A two-helix minibinder against a fungal YjgF-like protein

The site on this YjgF-like protein from Mycosphaerellaceae is largely a strand and its neighboring loops, where exposed backbone and polar side chains lie among scattered hydrophobic groups. A binder must cover the nonpolar patches while replacing the hydrogen bonds that the polar groups make with water. All structures and binding effects described here are computational predictions, not measurements.

Target sequence: MSTSDSGVHIFNPKDNPSLAATYSQISVVPISETKRLISFAGQTGTSHGKADNEKLSFADQVRLALEKVDKNLAAVGASKKDIVMIRPYVVKLTGLSEENVKAKDDIFLQWWRSTEGDRLPPPDSLLGVDSLWSKETLFEIEVQCIADI

Starting binder: SVRARVRMLLTWLRHDRDEIANNREMLRDGKGITDRDRRGIRIQIRAVTAQARRIAREAAELARRYLSPEETRETLRQL

A model of the two together, with the target as the first chain:
Amino acid sequence: MSTSDSGVHIFNPKDNPSLAATYSQISVVPISETKRLISFAGQTGTSHGKADNEKLSFADQVRLALEKVDKNLAAVGASKKDIVMIRPYVVKLTGLSEENVKAKDDIFLQWWRSTEGDRLPPPDSLLGVDSLWSKETLFEIEVQCIADI
Amino acid sequence: SVRARVRMLLTWLRHDRDEIANNREMLRDGKGITDRDRRGIRIQIRAVTAQARRIAREAAELARRYLSPEETRETLRQL
């Protein structure tokens, strides 16, 4: 019998596909009889090749990135309560205006509370970076889940 | 349980088929996608097709080996 050849499932959901050959949006690994570990590619609020990217505020990029997280969660039948770790990546984090720091926090909390209410948000490692994929990309968010099979 | 694993594999197969169909639609009708994007989509179709075949084979093997004849027929119908 082959050893767990189907030990990981890697795919792109139709509502948030990857257009690149170099990565996929989702991996799923069963880790027990009842639980699976789900990893998602980092999500940005900008789009590959779109002219409108230059017009997106930092706050709009945060909102759009979280919308893509929602699409990925739905694609695997998971919900925000299944998130066990969050890693936001922010270009030049220590140089963010007070307005943008507040916007990031307020947008995240609104997004979380809209479905989870008073439930505590998961662990978060907030990271400042020199750059993301393009000059226009200011925010990326990576999430990881443990969910029921 | 074997039954739970077969159900999971069938769910994975559905996701793969949806991905292949969406990728083919993008190749036919996608607007604003580049030649590099098209190359990436074709690579994805080949890779996901191979993955789907492996998943279907495992599901069939598990069903034939461990599930009832009726459950096996239902599993095979979905493959």
């Amino acid at each position: 019998m082959s050893t767990s050849d189907s030990g990981v499932h890697i795919f792109n959901p139709k509502d948030n596909p990857s257009l690149a050959a170099t990565y996929s949006q989702i991996s799923v690994v069963p880790i027990s009889e009842t639980k699976r570990l789900i990893s998602f590619a980092g999500q940005t609020g900008t789009s590959h090749g779109k002219a409108d990217n230059e017009k997106l505020s930092f706050a709009d990029q945060v909102r759009l990135a979280l919308e893509k997280v929602d699409k990925n969660l739905a694609a695997v039948g998971a919900s925000k309560k299944d998130i066990v770790m969050i890693r936001p990546y922010v270009v030049k984090l220590t140089g963010l205006s007070e307005e943008n720091v507040k916007a990031k926090d307020d947008i995240f909390l609104q997004w979380w509370r809209s479905t989870e209410g008073d439930r505590l948000p998961p662990p978060d490692s907030l990271l400042g970076v020199d750059s993301l994929w393009s000059k226009e990309t200011l925010f990326e968010i990576e999430v990881q889940c443990i969910a029921d099979i | 349980s074997v039954r739970a694993r077969v159900r999971m594999l069938l769910t994975w197969l559905r996701h793969d088929r949806d991905e292949i169909a969406n990728n083919r639609e993008m190749l036919r009708d996608g607007k604003g996608i580049t030649d590099r994007d098209r190359r990436g989509i074709r690579i994805q179709i080949r890779a996901v097709t191979a993955q789907a075949r492996r998943i279907a084979r495992e599901a069939a093997e598990l069903a034939r080996r461990y599930l009832s004849p009726e459950e096996t027929r239902e599993t095979l119908r979905q493959l």

The binder's first helix runs along target residues Ser6 to Lys14, while its second reaches the target loop from Ser18 to Ala21 and also meets His9. Each mutant alters the baseline, the best binder so far, which is initially the starting design.

Arg5Asn with Asn22Gln, both in the first helix, is predicted to be harmful. In the baseline, Arg5 hydrogen-bonds to the backbone of target Ser6, and Asn22 rests against target Lys14. The mutant cannot be placed reliably, so its contacts offer no explanation.

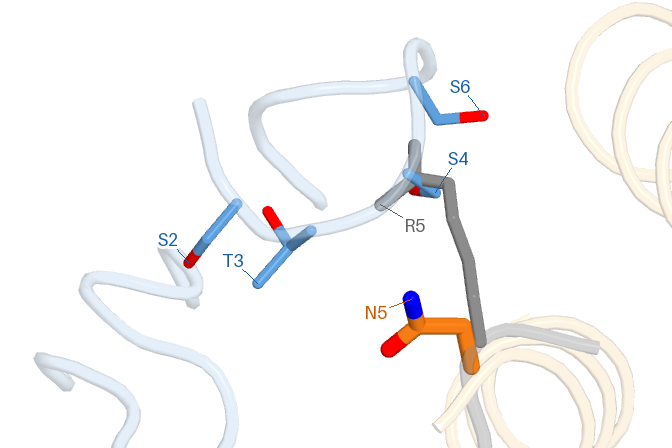
Arg5Asn near target Ser4 and Ser6, with the old side chain gray, the new one orange and target residues blue. Each close-up shows one of several predicted models, with close polar atoms joined by dashes; the text goes by what most predictions agree on, which may be fewer bonds.

Gln51Arg, in the second helix, is expected to reduce affinity. Gln51 hydrogen-bonds to target His9 and the backbone of Ile10. The arginine complex is too uncertain to interpret, but a longer, charged side chain may fit poorly where a neutral amide can both donate and accept bonds.

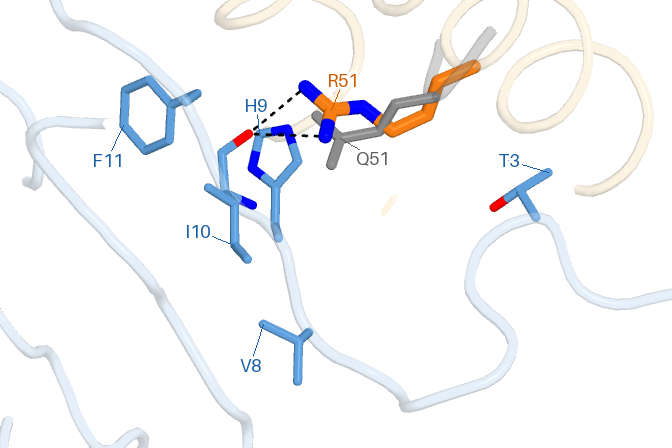
Gln51Arg beside target His9, Ile10 and Phe11.

Met26Arg with Gln51Leu is computed to be unfavorable. First-helix position 26 trades contact with target Leu19 for contact with Pro17 and a hydrogen bond to the Lys14 backbone. Leu51 cannot make the glutamine's bonds and only grazes target His9 and Ile10. Either loss could outweigh the gains, which include a bond from binder Gln44 to target Asn12.

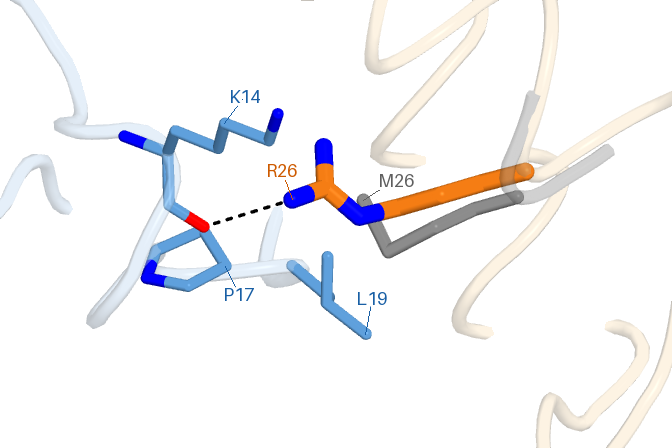
Met26Arg with target Lys14, Pro17 and Leu19.

The pair Glu19Asp and Glu58Arg is predicted to be deleterious. Glu19, in the first helix, lies against target Phe11 and bonds to the side chain and backbone of Asn12; Glu58, in the second, bonds to target Ser6. No dependable binding geometry emerges, leaving open whether shorter reach or reversed charge is responsible.

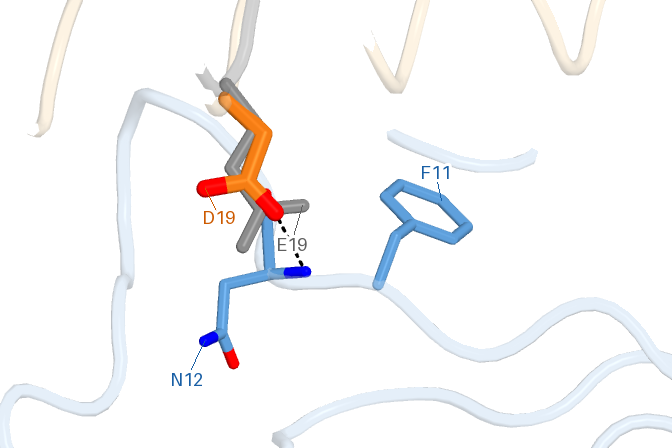
Glu19Asp near target Phe11 and Asn12.

Glu58Leu with Tyr66Gly is predicted to be neutral, and the baseline stays. Leu58 gives up the bond to target Ser6 and leans on Asp5, while binder Leu62 gains contact with target Met1. Position 66 has no lasting target contact either way. The Ser6 bond appears replaceable.

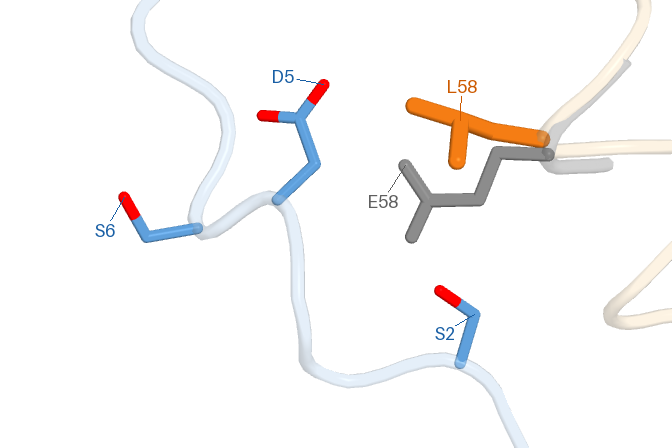
Glu58Leu with target Ser2, Asp5 and Ser6.

Asp37Gln with Ile41Leu, both in the second helix, is expected to enhance affinity. Position 37 keeps its contact with target Leu19 but leaves His48, and position 41 goes from resting on Leu19 to brushing it and Ser18. The backbone of binder Ser1 gains a bond to target Glu33. Removing a charge beside a hydrophobic leucine may help, though neither mutation is tested alone. This mutant becomes the baseline.

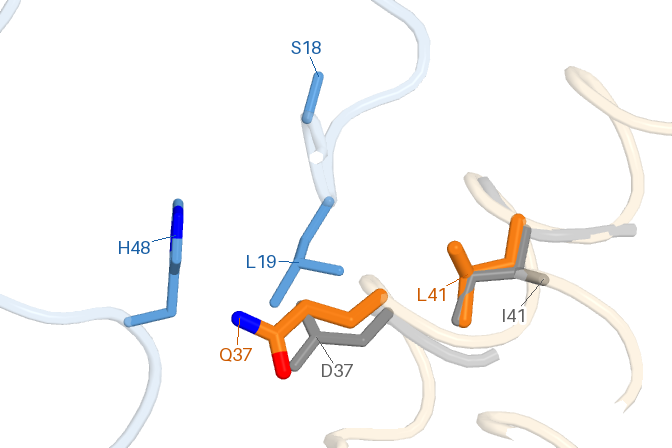
Asp37Gln and Ile41Leu near target Ser18, Leu19 and His48.

His15Glu with Glu58Arg is computed to be unfavorable. Glu15, in the first helix, lies against target His9 and Phe11 as the histidine does. Arg58 loses the Ser6 bond and only skims the target's N-terminus, and binder Trp12 loses its Ser6 contact and its backbone bond to His9. That wider loosening may be the cost.

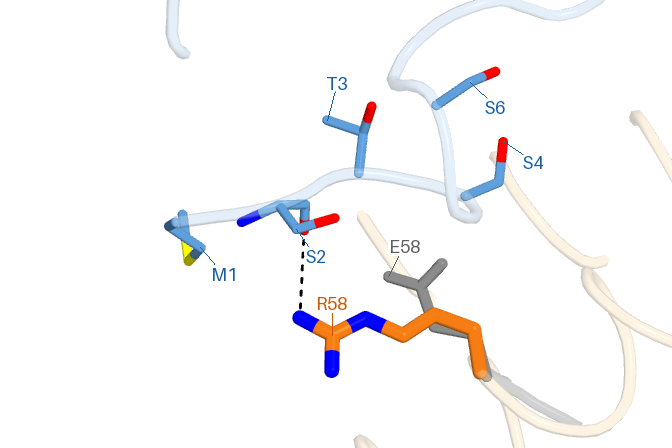
Glu58Arg near target Met1, Ser2, Ser4 and Ser6.

Gln37Leu with Gln44Met is predicted to be strongly deleterious. Leu37 still meets target Leu19, but Met44, in the second helix, exchanges hydrogen bonds to the backbone of target Ser18 and Ala20 for simple contact with Ala21. Binder Met26 and Gln51 also lose contacts. The loop's backbone probably needs a polar partner.

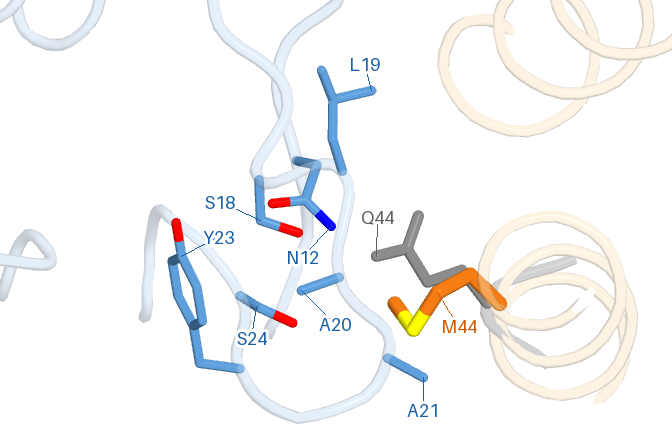
Gln44Met beside target Ser18, Ala20 and Ala21.

Gln51Met with nearby Ile55His is expected to reduce affinity sharply. Both new side chains lie against target His9, which Ile55 scarcely reaches, yet the glutamine's bonds to His9 and Ile10 vanish, as does the backbone bond from binder Trp12 to His9. Added contact seems a poor substitute for hydrogen bonding here.

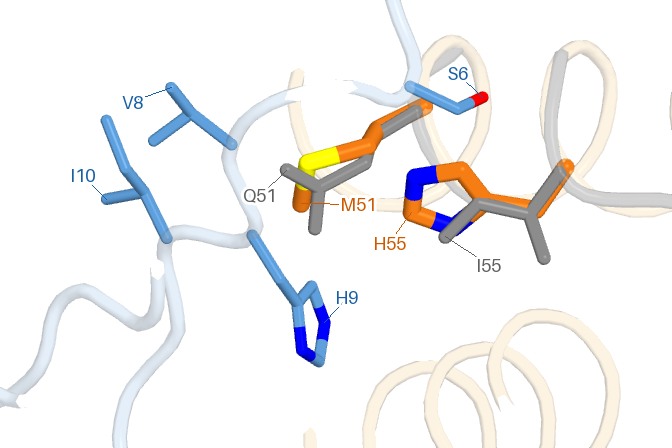
Gln51Met and Ile55His around target His9 and Ile10.

Leu9Phe with Gln51Tyr is predicted to be harmful. First-helix Leu9 grazes target Ser6, whereas Phe9 finds no stable partner. Tyr51 still touches target His9 but bonds to the Val8 backbone instead of His9 and Ile10. Binder His15 gains a bond to the target Ala75 backbone while Ser1 and Arg5 lose theirs, suggesting that the larger rings shift the binder.

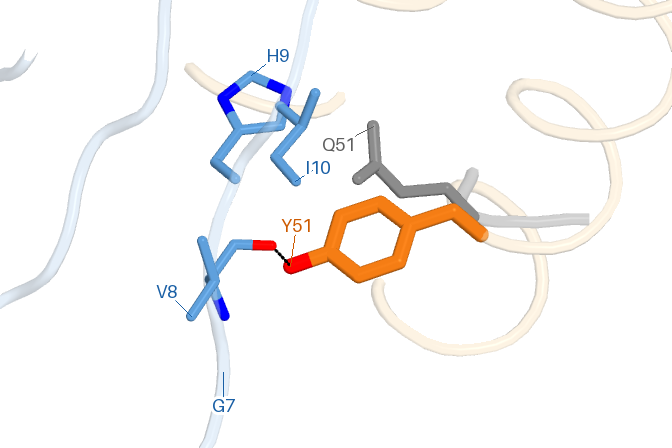
Gln51Tyr with target Val8, His9 and Ile10.

Trp12Phe alone is computed to be highly unfavorable. This first-helix tryptophan spans target Ser6, Val8, His9 and Pro30. Phenylalanine keeps the backbone bond to His9 but lies against only His9 and Val28, and binder Ser1, Arg5 and Glu58 lose hydrogen bonds. The broad indole probably seats this whole end of the interface.

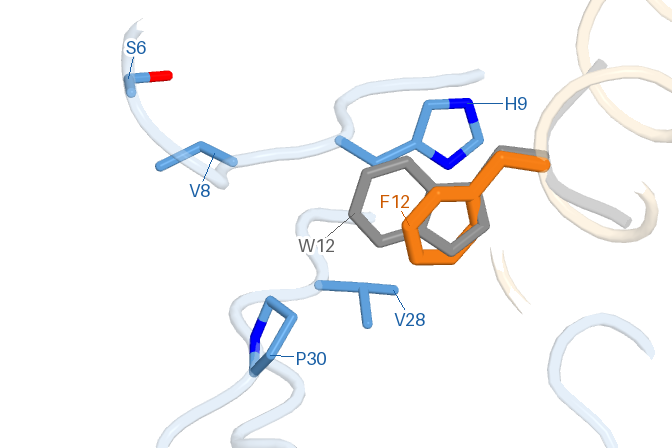
Trp12Phe among target Ser6, Val8, His9, Val28 and Pro30.

Glu19Val with Gln37Asn is predicted to be very harmful. Asn37 preserves contact with target Leu19. Val19 still touches target Asn12 but loses both the hydrogen bonding and the Phe11 contact, and a new bond from binder Gln44 to Asn12 does not compensate. A short, nonpolar side chain at 19 is the likelier cause.

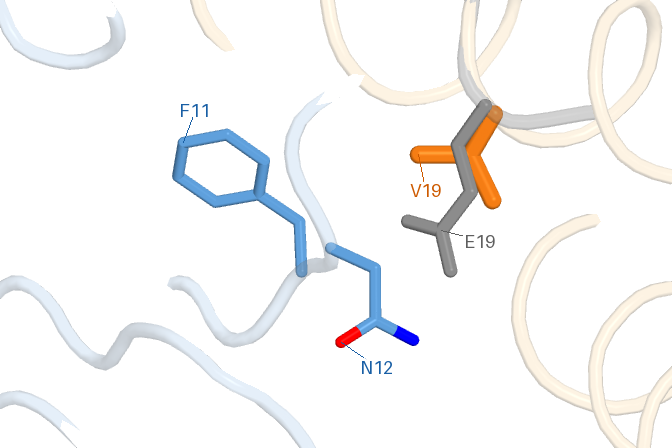
Glu19Val beside target Phe11 and Asn12.

Leu9Ile is expected to reduce affinity. Either residue only brushes target Ser6; binder Arg5 gains a bond to that serine, while Trp12 loses contact with target Val8. The effect may be indirect, since beta-branched isoleucine suits a helix less well and could disturb the tryptophan one turn away.

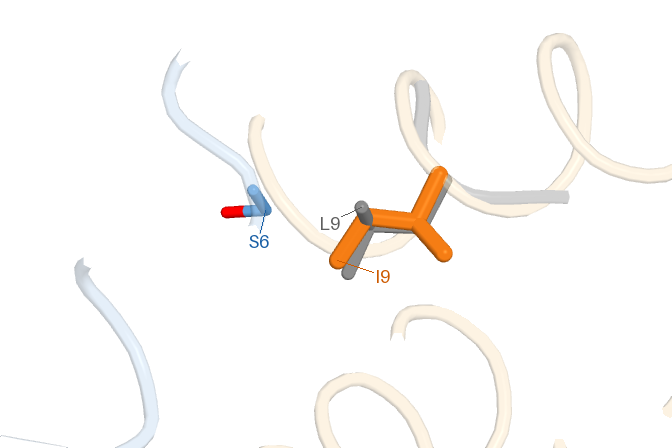
Leu9Ile near target Ser6.

Leu41Tyr with Arg54Asp, both in the second helix, is predicted to be severely deleterious. Tyr41 loses the leucine's light contact with target Ser18 and Leu19. Position 54 goes from grazing target Ser6 to bonding with Ser4 through its backbone. Binder Met26 and Gln37 both leave target Leu19, and Met26 also leaves Pro17, so poorer coverage of that loop may explain the drop.

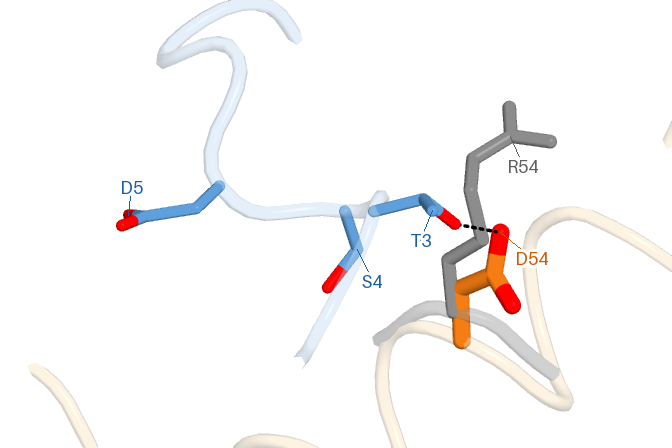
Arg54Asp near target Thr3, Ser4 and Asp5.

Gly32Gln with Ile43Ser is predicted to be harmless but no improvement, so neither is kept. Gln32, in the binder's connecting loop, brushes target Lys50, where glycine makes no contact. Ser43, in the second helix, retains little of the isoleucine's contact with target Ala21, while binder Gln44 adds a bond to target Ser18. Both positions look peripheral.

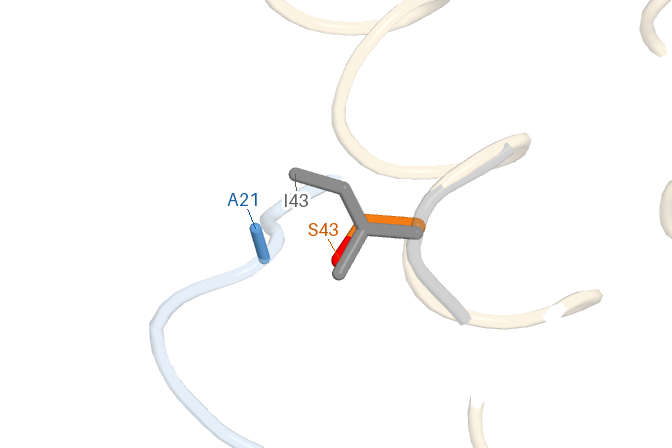
Ile43Ser beside target Ala21.

His15Gln with Gly40Ser is predicted to be beneficial. Gln15 stays against target His9 and Phe11 and bonds to the Ala75 backbone, which the baseline's histidine does not. In the second helix, Gly40 hardly reaches target Ala21, whereas Ser40 sits against Ala20 and Ala21 and bonds to the latter's backbone. Either new bond could account for the gain, and both mutations join the baseline.

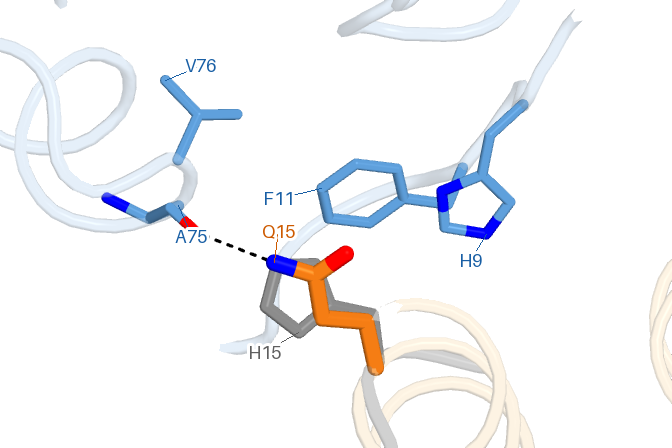
His15Gln with target His9, Phe11 and Ala75.

Gln15Asp with Glu58Asp is computed to be neutral, leaving the baseline unchanged. Asp15 keeps its neighbors but loses the bond to target Ala75. Glu58 here sits close to the like-charged target Asp5; Asp58 appears to ease that repulsion, keeps bonding to Ser6 and adds a bond to Ser4. Binder Arg5 and Gln51 lose bonds to target Ser6 and His9, respectively, so gains and losses may cancel.

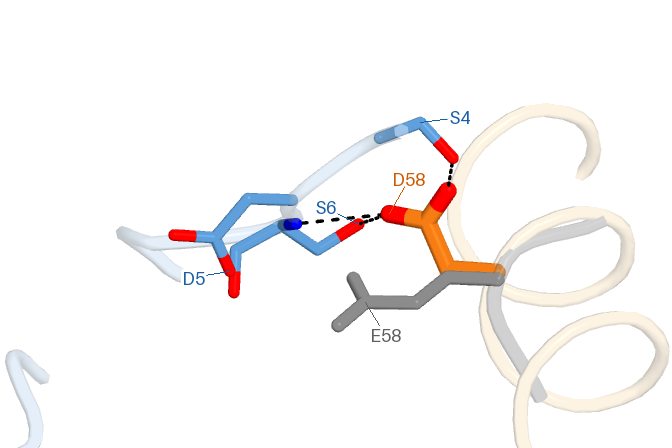
Glu58Asp with target Ser4, Asp5 and Ser6.

Asn22Asp is expected to reduce affinity greatly. A carboxylate might seem to suit target Lys14, yet aspartate merely rests against it, as asparagine does. Binder Gln15 loses its hold on target Phe11 and Ala75, and Met26 on Pro17. The new charge, one turn from binder Glu19, may unsettle this stretch of helix.

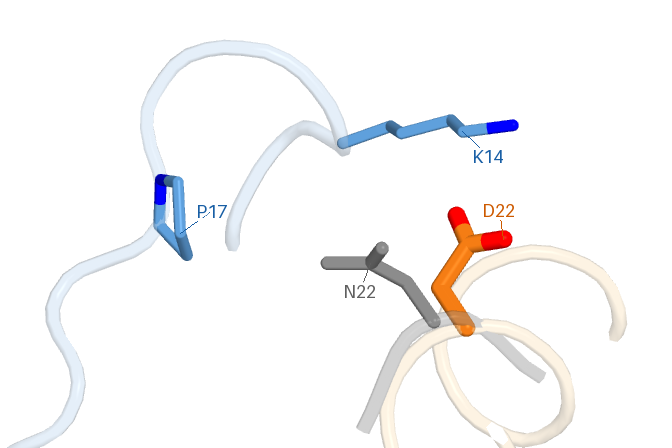
Asn22Asp near target Lys14 and Pro17.

Glu19Gln is predicted to be helpful. Glutamine keeps the contacts with target Phe11 and Asn12 and the bond to the Asn12 backbone. It gives up the bond to that residue's side chain, while binder Gln44 gains one to Asn12. The amide offers the same reach without a charge, which probably costs less to desolvate. The mutation is kept.

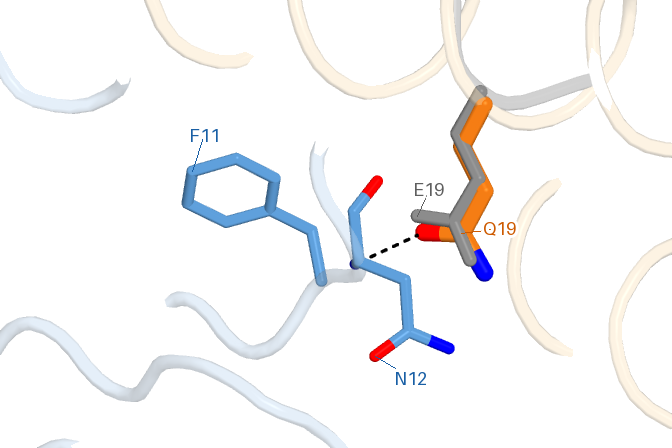
Glu19Gln beside target Phe11 and Asn12.

This mutant is the best design overall, carrying His15Gln, Glu19Gln, Asp37Gln, Gly40Ser and Ile41Leu. Its interface is modelled with confidence, and it is predicted to bind far better than the starting design.

Final binder: SVRARVRMLLTWLRQDRDQIANNREMLRDGKGITDRQRRSLRIQIRAVTAQARRIAREAAELARRYLSPEETRETLRQL

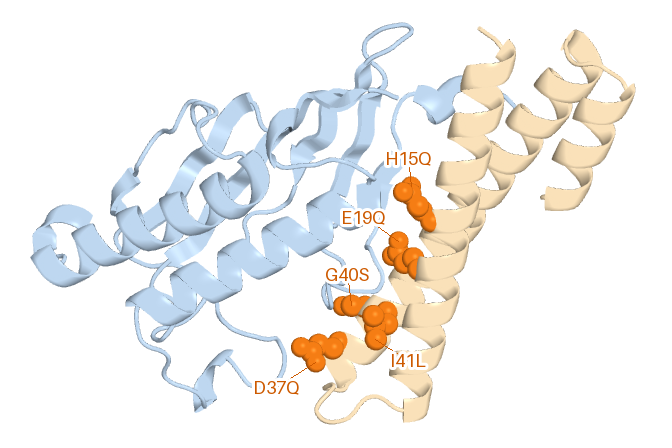
The final complex, with the target pale blue, the binder pale orange and side chains that differ from the start as orange spheres.

The predictions favor one large aromatic anchor and a series of mostly neutral hydrogen-bonding side chains. Binder position 12 wants tryptophan across target Val8, His9 and Pro30, with leucine nearby at 9. Target His9 is the polar hub, bonded by binder Gln15, Asp16 and Gln51, and every mutant replacing Gln51 is computed to be unfavorable. Target Phe11 and Asn12 suit glutamine at binder position 19, and Lys14 suits asparagine at 22.

For the target loop from Pro17 to Ala21, the predictions favor binder Met26 and Gln37 covering Leu19, with Ser40 and Gln44 satisfying the backbone, although these preferences come from paired mutations. Binder positions 32, 43 and 66 appear tolerant, as does 58, except that both mutants with arginine there fare worse. The changes to avoid are shrinking the tryptophan, putting negative charge at 22, and trading the hydrogen bonds at 19, 44 or 51 for purely hydrophobic contact.